The starting design was a minibinder of 70 residues, modelled with two of its three helices lying against a PTS EIIA type-2 domain from Bacteria. Structures and binding outcomes alike were computed here, not measured, so whether any of these designs really binds is unknown.

Target sequence: MLLSELIQEDLIQLGMEAADKWEAIEVLVDRLIAAHELRLTDRGEVLAAVTARERSLSTGLEQGLAVPHGAVDCVGDIIACLGISPAGVPFASLDGKPAHLIVLLVIPKGAFQRHVRTLAAIARLASTPEMRRRIIEAAGPREVIEAIHELELAAASAPEEPPALG
Starting design: GDDDDSDRRRRRRRRRRRRSLESEDFVEELENLLVDAMREAERKNGRPLDDDEAFDIFIEVLKEFLKKAA

Folding the sequences together gives this model.
Amino acid sequence: MLLSELIQEDLIQLGMEAADKWEAIEVLVDRLIAAHELRLTDRGEVLAAVTARERSLSTGLEQGLAVPHGAVDCVGDIIACLGISPAGVPFASLDGKPAHLIVLLVIPKGAFQRHVRTLAAIARLASTPEMRRRIIEAAGPREVIEAIHELELAAASAPEEPPALG
Amino acid sequence: GDDDDSDRRRRRRRRRRRRSLESEDFVEELENLLVDAMREAERKNGRPLDDDEAFDIFIEVLKEFLKKAA
Repeated sequence: MLLSELIQEDLIQLGMEAADKWEAIEVLVDRLIAAHELRLTDRGEVLAAVTARERSLSTGLEQGLAVPHGAVDCVGDIIACLGISPAGVPFASLDGKPAHLIVLLVIPKGAFQRHVRTLAAIARLASTPEMRRRIIEAAGPREVIEAIHELELAAASAPEEPPALG
Repeated sequence: GDDDDSDRRRRRRRRRRRRSLESEDFVEELENLLVDAMREAERKNGRPLDDDEAFDIFIEVLKEFLKKAA
């Protein structure tokens, strides 16, 4: 599954304001509900799973990226939400810097290894300062989606193999 | 020796970097690191990873990978 298939227009929280990482997680879970990717009745299960993971291992990465996540029974496939915070949210990153791109991941229990390539693609959002800045400064969700698509299209033109001459 | 081999490696790296500068070579390398780390952990444990173990490896590999990519 491509990252652009997970993070659709309605799953992008532009201009996200949160005082701390716990509030950011709540905002993003509520975005999943608003986009109808998660039922309101499942909110408590998802929040409990994600916060337990974040307590056990901080997901604030270098390059302004954070990846709060949880495995739950209440979803049938991987769902994701992207929060964009120009001011940044404290996420206890080792470099001491705030997170500006926060990808909430909610995955069915036991499904992690089926999605390794998709999960690796999340790092693409923070792959260079230019890509980070382009996404952070996007005027709307469409520009974010276009940036992600551009990265994926460049990948699809991947290394040339000599054609088999038939 | 090393100079000839290094020159061929530089030409291949520069070609790949130019064609997939911000995308697939980056993701492919990271995916391979993740798969290798998970396989090694399963070998040491003698059992499949649970979700928490898999996610811990994911976050640890990402932290190191993004540190190098800076």

Helix 2 of the binder ran along the target's helical face. Its Phe26, Val27 and Leu30 lay against the target's Ala120, Ala121, Ala123, Arg124 and Ser127, while Leu34 and Met38 continued to Val116 and Phe112. At the edges, binder Glu31 formed a salt bridge with target Arg117, and Glu42 hydrogen-bonded to target Gln113.

Helix 3 carried the rest. Binder Phe55 sat among the target's His69, Ile107 and Phe112, and Phe58 went into a pocket lined by Val67, Leu105, Phe112 and Leu119. Binder Asp52 and Asp56 paired with target Arg53, Asp51 reached the backbone of Gly110, and Ile59, Leu62, Lys63, Leu66 and Lys67 covered the loop around Leu61 and Glu62. Helix 1, rich in arginine, was mostly clear of the target.

## Step 1: E22Q/F26M/E42H

Model says E22Q/F26M/E42H leaves the interface with the target intact, so the starting design stayed the best design so far. On helix 2, Met26 kept target Ala123 and Ser127 but lost Arg124, and His42 gave up the hydrogen bond to Gln113. Residue 22, in the loop before that helix, had no steady contact either way. Methionine is still nonpolar, which may be why the swap at 26 was tolerated.

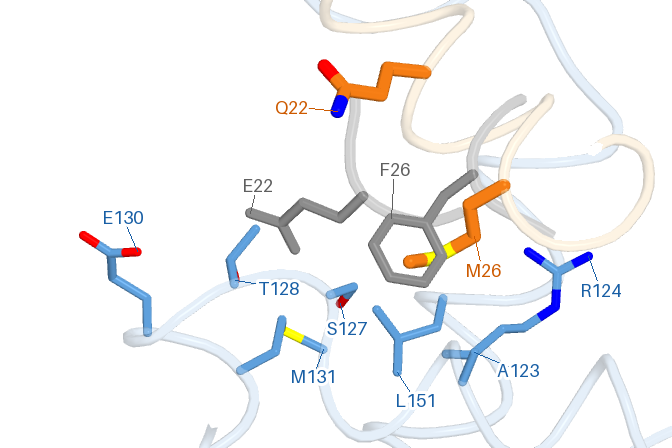
Close-up of F26M and E22Q near target Ala123, Arg124 and Ser127, with the old side chains in gray, the new ones in orange and the target's residues in blue. Here and below, any dashes link polar atoms that lie close in one sampled model; the discussion ignores those that don't recur across predictions.

## Step 2: R16H

With R16H, the binder was predicted to bind the target as before, and the starting design was kept. Arg16, on helix 1, had only grazed target Pro159, and His16 made no steady contact. With so little at stake there, a neutral result is probably what to expect.

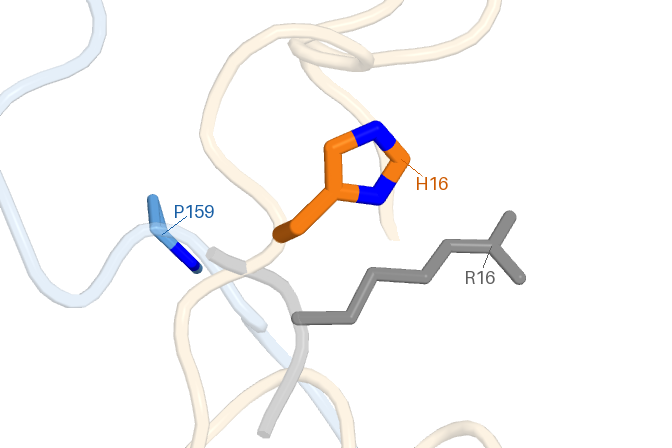
Close-up of R16H beside target Pro159.

## Step 3: E24A/F55H/K67R

The E24A/F55H/K67R variant was predicted to be no different from the best design so far in binding, and it was not carried forward. The binder's modelled placement shifted. His55 kept target His69 and Phe112, lost Ile107, and touched Arg53, Gly70 and Ala71 instead. Ala24 made the same slight contact with Arg124 and Ala155 as glutamate had, and Arg67 stayed against Glu62. Histidine is smaller and more polar than phenylalanine but still aromatic, which may have helped it fit.

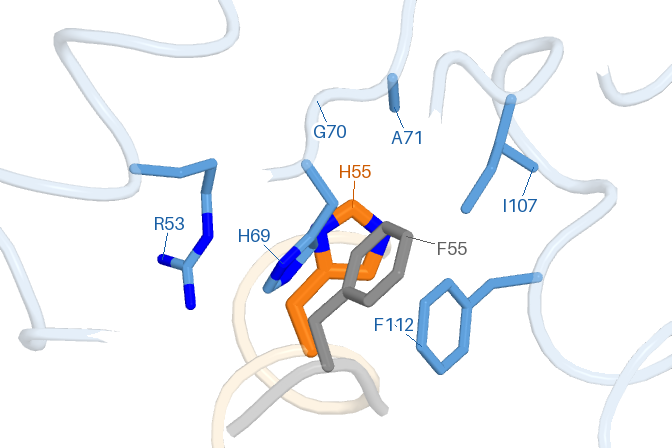
Close-up of F55H with target Arg53, His69, Ile107 and Phe112.

## Step 4: K67L

The K67L variant was predicted to keep its affinity, leaving the starting design in place. Residue 67 is near the end of helix 3, beside target Glu62. Leucine still packed there but gave up lysine's positive charge next to an acidic residue. The lysine had shown no salt bridge in the starting model, so little was probably lost.

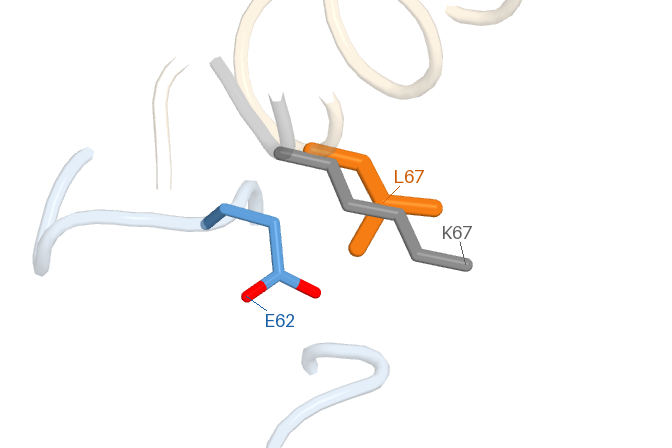
Close-up of K67L beside target Glu62.

## Step 5: E31F

E31F likely makes the binder neither tighter nor looser relative to the best design so far, and the start was retained. On helix 2, Glu31 had been paired with target Arg117. Phe31 gave up that salt bridge and packed on Val116 and Arg117. Binder Glu28 formed a salt bridge with Arg117 in its place, which may have made up for the lost charge pair. Phe58 lost its contact with Val67.

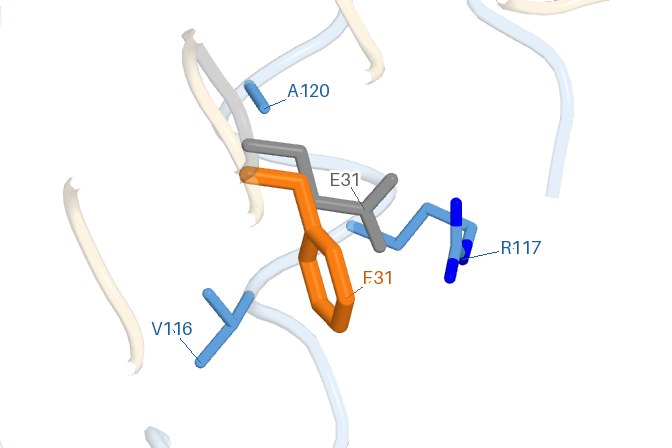
Close-up of E31F with target Val116, Arg117 and Ala120.

## Step 6: R16M/F55Y/K67R

The model had R16M/F55Y/K67R leaving the interface with the target intact, so again nothing was carried forward. Tyr55 kept all of phenylalanine's neighbors: target His69, Ile107 and Phe112. Arg67 gained a salt bridge with Glu62, and Met16 lost the faint touch on Pro159. Tyrosine is close to phenylalanine in size and shape, which fits the unchanged packing. The new salt bridge brought no predicted benefit that showed.

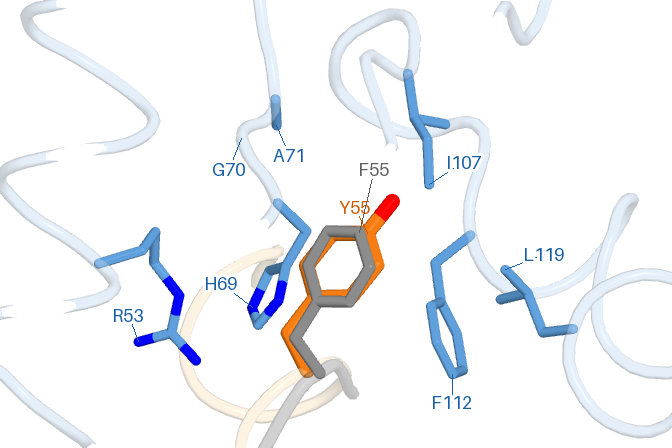
Close-up of F55Y with target His69, Ile107 and Phe112.

## Step 7: R16A/E42L/L62Q

With R16A/E42L/L62Q, the binder was predicted to bind the target less readily, and the starting design remained the best so far. Ala16 and Leu42 made no steady contact, the latter losing the hydrogen bond to target Gln113. On helix 3, Leu62 had packed on target Leu61, and Gln62 only grazed it. The placement also shifted: Met38 left Phe112, and Phe55 exchanged Ile107 for Thr59.

The mutations came together, so the drop cannot be pinned on one. The polar glutamine in a greasy spot is a plausible contributor, since other replacements at 16 and 42 had appeared in variants that held level.

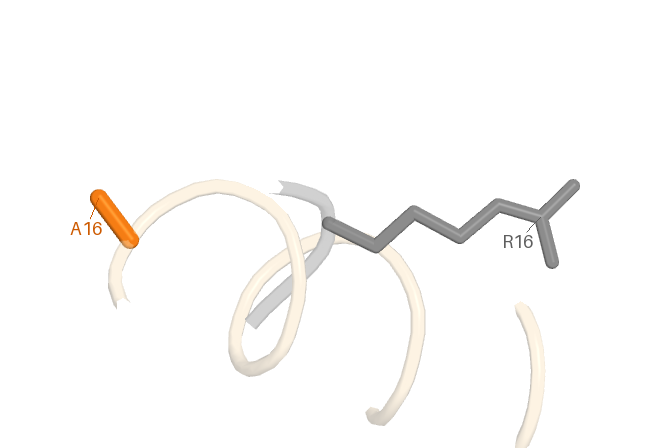
Close-up of R16A, with the old binder laid onto the new pose and no target residue near enough to be drawn.

## Step 8: F55P

The F55P variant was predicted to be no different from the best design so far, which stayed as it was. Pro55 kept target His69 and Phe112 and lost Ile107. Proline is smaller than phenylalanine and usually disfavored inside a helix, so this neutral prediction deserves caution. The contacts kept may explain part of it, but not all.

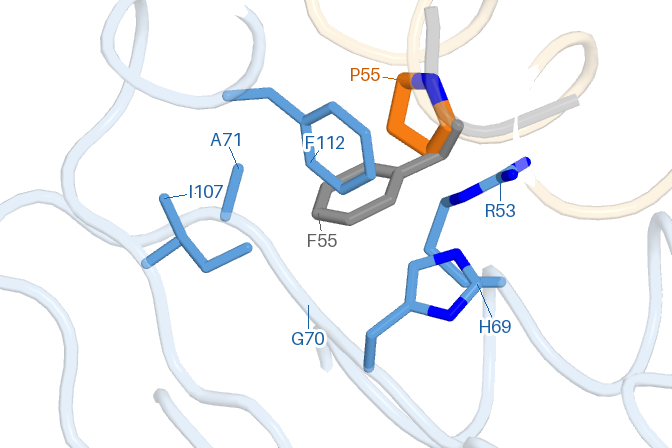
Close-up of F55P with target His69, Ile107 and Phe112.

## Step 9: R19L/E24R/F55W

The R19L/E24R/F55W variant was predicted to keep its affinity, and it was set aside. Trp55 held target His69, Ile107 and Phe112 and extended to Leu105 and Leu119, as a larger aromatic side chain might. Arg24, at the start of helix 2, hydrogen-bonded to the backbone of Ala155. Leu19 lost a faint touch on Ala154, and Phe58 lost Val67. The contacts do not explain why so much new packing brought no predicted gain.

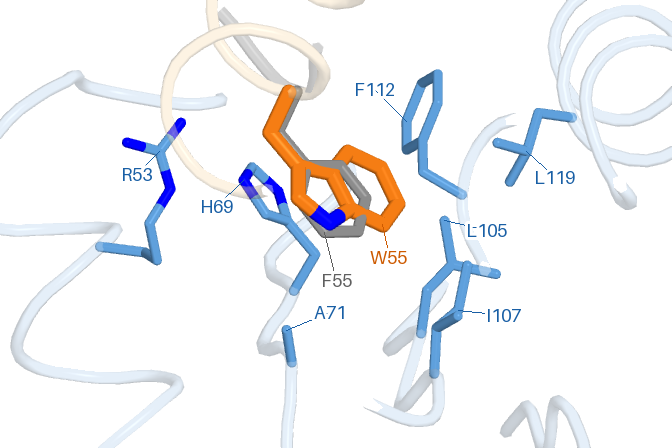
Close-up of F55W with target His69, Leu105, Ile107, Phe112 and Leu119.

## Step 10: V27A

V27A likely makes the binder neither tighter nor looser than the best design so far, still the starting design. Val27 of helix 2 had packed on target Ala120, Ala121 and Arg124, and the smaller Ala27 kept only Arg124. Valine's contribution was probably modest, because its neighbors there included small alanines.

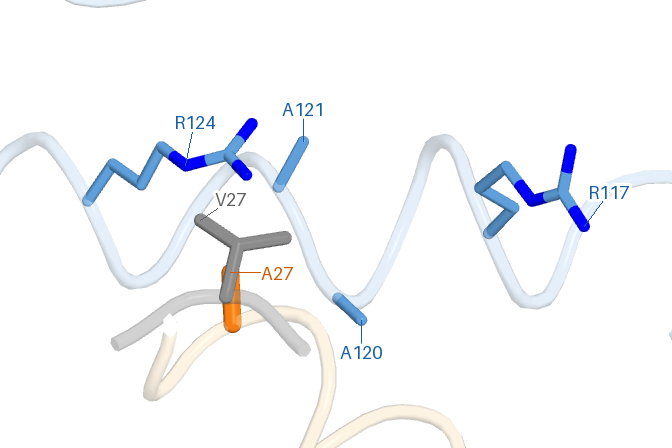
Close-up of V27A with target Ala120, Ala121 and Arg124.

## Step 11: L30I/D51E/A70I

Model says L30I/D51E/A70I weakens the interface with the target, so the starting design was kept. The mutated positions themselves looked sound: Ile30 still packed on target Ala120, Glu51 kept its packing and its hydrogen bond to the backbone of Gly110, and Ile70 newly packed on Gln63. The losses were elsewhere, in the hydrogen bonds from binder Glu42 to Gln113 and from Lys63 to the backbone of Ser58, and in the packing of Phe58 on Val67. These may have contributed, but no single mutation can be blamed.

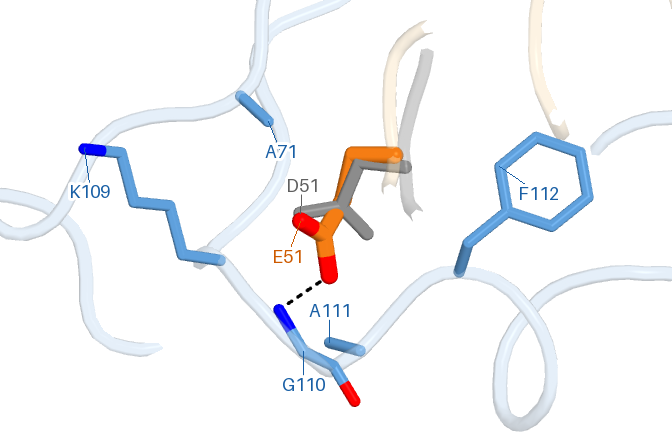
Close-up of D51E with target Ala71, Lys109 and Gly110.

## Step 12: E42A

With E42A, the binder was predicted to bind the target as before, and the start was retained. Ala42, near the end of helix 2, cannot make glutamate's side-chain hydrogen bond to target Gln113, and the placement shifted. Tested alone, that hydrogen bond appears to add little, perhaps because it lies at the edge.

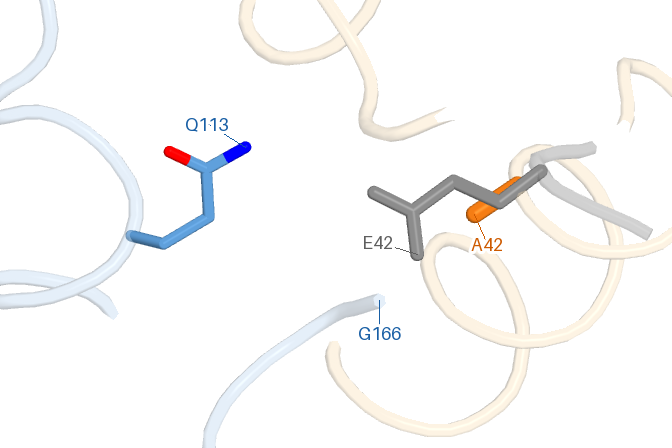
Close-up of E42A near target Gln113.

## Step 13: E22H

The E22H variant was predicted to be no different in binding from the best design so far, which was unchanged. Neither Glu22 nor His22 made a steady contact with the target, so the loop had little direct means of changing the interface.

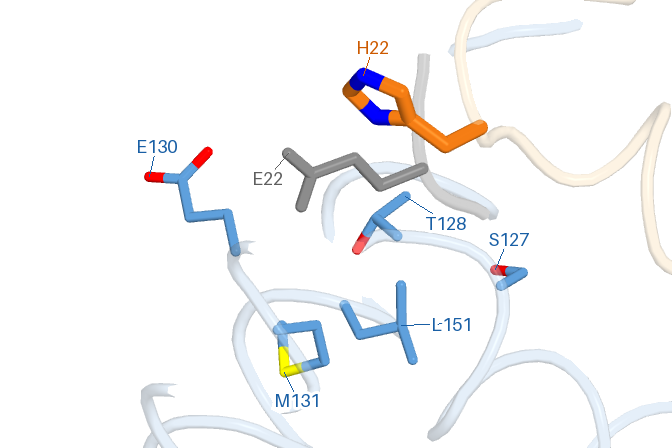
Close-up of E22H, with target Ser127, Glu130 and Leu151 among the nearest residues.

## Step 14: F58W

The F58W variant was predicted to gain affinity, and it replaced the starting design as the best design so far. On helix 3, Trp58 kept phenylalanine's packing on target Val67, Leu105, Phe112 and Leu119. It added His69 and a side-chain hydrogen bond to the backbone of Leu119. Nearby, Phe55 gained Arg53 and Leu66 gained Ala126. This was a single mutation, so the gain belongs to it. Tryptophan's larger aromatic surface, with a polar group to spare, probably suits this mostly greasy pocket better.

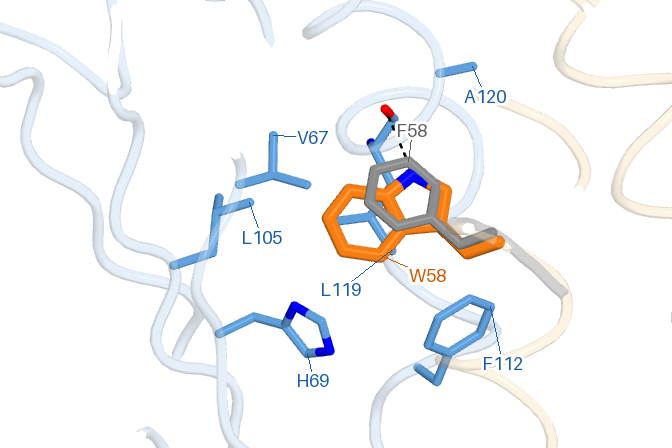
Close-up of F58W with target Val67, His69, Leu105, Phe112 and Leu119.

## Step 15: R17Y

R17Y, made on the Trp58 design, likely makes the binder neither tighter nor looser, so that design stayed the best so far. Residue 17 is on helix 1, where neither arginine nor tyrosine touched the target steadily. Lack of contact probably accounts for the result.

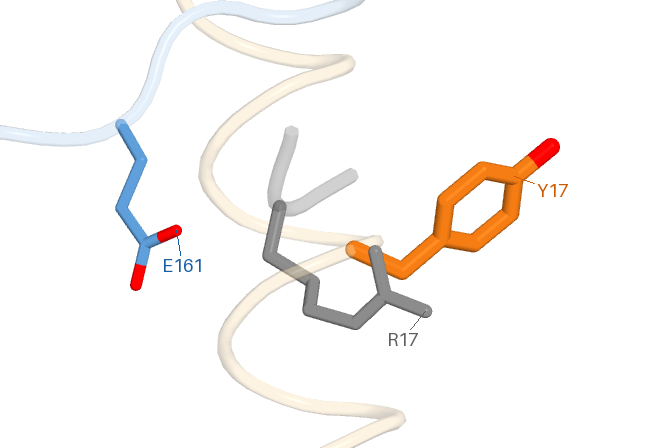
Close-up of R17Y, with target Glu161 the nearest residue drawn.

## Step 16: R15K

The model had R15K leaving the interface with the target intact, and the Trp58 design was kept. This swap on helix 1 preserved the positive charge, and neither side chain had a steady contact.

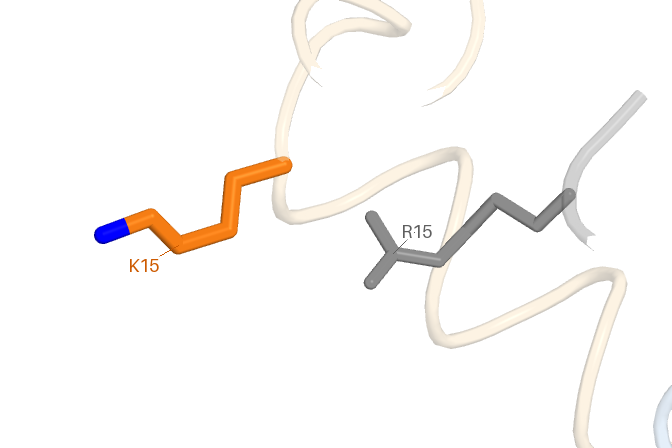
Close-up of R15K, with the old binder laid onto the new pose and no target residue near enough to be drawn.

## Step 17: R13E

With R13E, the binder was predicted to bind the target as before, so the Trp58 design stood. The mutation reversed a charge on helix 1, and the placement shifted, yet neither residue met the target. Charge at this distance seems to matter little in the model.

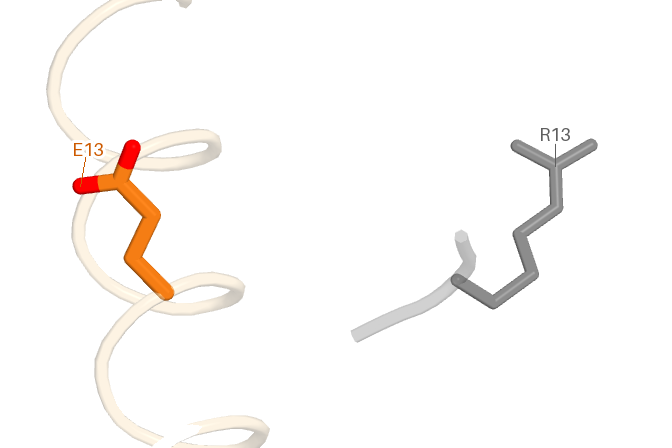
Close-up of R13E, with the old binder laid onto the new pose and no target residue near enough to be drawn.

## Step 18: E22R/L30F/K63R

The E22R/L30F/K63R variant was predicted to be a stronger binder than the Trp58 design, and it became the best design so far. Phe30, on helix 2, kept target Ala120 and added Ala123. Arg63, on helix 3, traded lysine's hydrogen bond to the backbone of Ser58 for a salt bridge with Glu62, and packed on Leu94 as well as Leu61. Arg22 made no steady contact.

The placement shifted too. The backbone of binder Ser23 hydrogen-bonded to Arg124, while Phe55 drew away from Arg53, Gly70 and Ala71. The larger aromatic at 30 and the charge pairing at 63 are reasonable explanations, but the mutations were not separated.

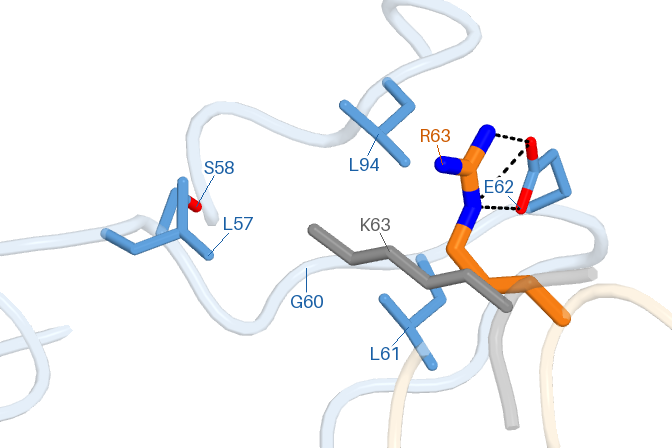
Close-up of K63R with target Ser58, Leu61, Glu62 and Leu94.

## Step 19: A54Q

The A54Q variant was predicted to keep its affinity, so the previous step's design remained the best so far. On helix 3, Gln54 kept alanine's packing on target Phe112 and added a hydrogen bond to Gln113. Polar contacts with Gln113 had not mattered visibly when E42A removed one, and adding one here made no clear difference either.

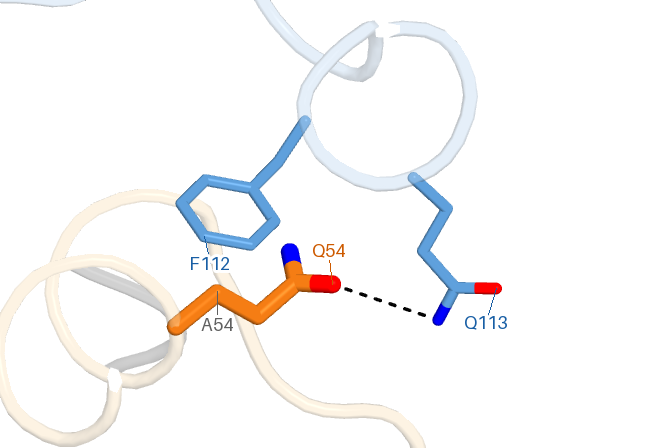
Close-up of A54Q with target Phe112 and Gln113.

## What this target wants from a binder

The best design overall was the one from step 18, which carries E22R, L30F, F58W and K63R relative to the start.

Final design: GDDDDSDRRRRRRRRRRRRSLRSEDFVEEFENLLVDAMREAERKNGRPLDDDEAFDIWIEVLREFLKKAA

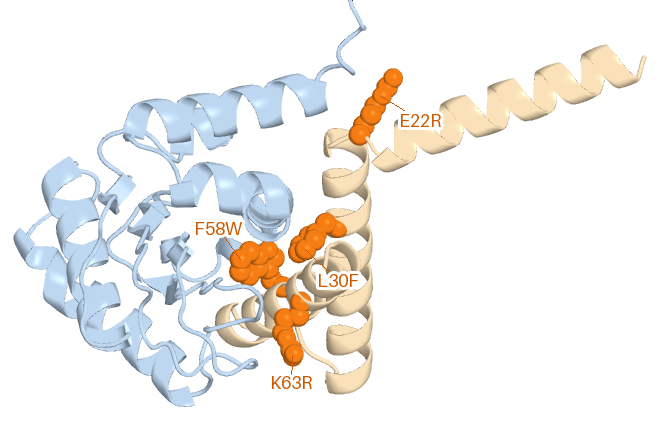
The whole final complex, with the target in pale blue, the binder in pale orange and the side chains that differ from the start as orange spheres.

The predictions favor a binder that fills the target's greasy surface with helices 2 and 3. Position 58 gives the clearest lesson: a large aromatic belongs there, and tryptophan was predicted to beat phenylalanine on its own. Position 30 faces small alanines. Phenylalanine there was part of a predicted gain and isoleucine part of a predicted loss, but both came in combinations. Arginine at 63, facing Glu62 and Leu61, comes with the same doubt.

Position 62 is best kept nonpolar, since glutamine appeared there only in a weakened combination. Binder Asp52 and Asp56 pair with target Arg53 in the final model, and Asp51 holds the backbone of Gly110. Acidic side chains look suitable at 52 and 56, though neither was tested. At 51, glutamate kept the contacts but arrived in a weakened combination, so aspartate is the safer choice.

Contact alone did not predict sensitivity. Position 55 took histidine, tyrosine, tryptophan and proline without a clear predicted change, though only proline was tried by itself. Single mutations at 27, 31, 42, 54 and 67 were also neutral. Changes on helix 1, far from the surface, offered no visible gain.

The things to avoid are polar replacements in the greasy core, reliance on one more hydrogen bond at the rim, and crediting a single mutation with what a combination did. Testing L30F and K63R separately would settle the largest open question.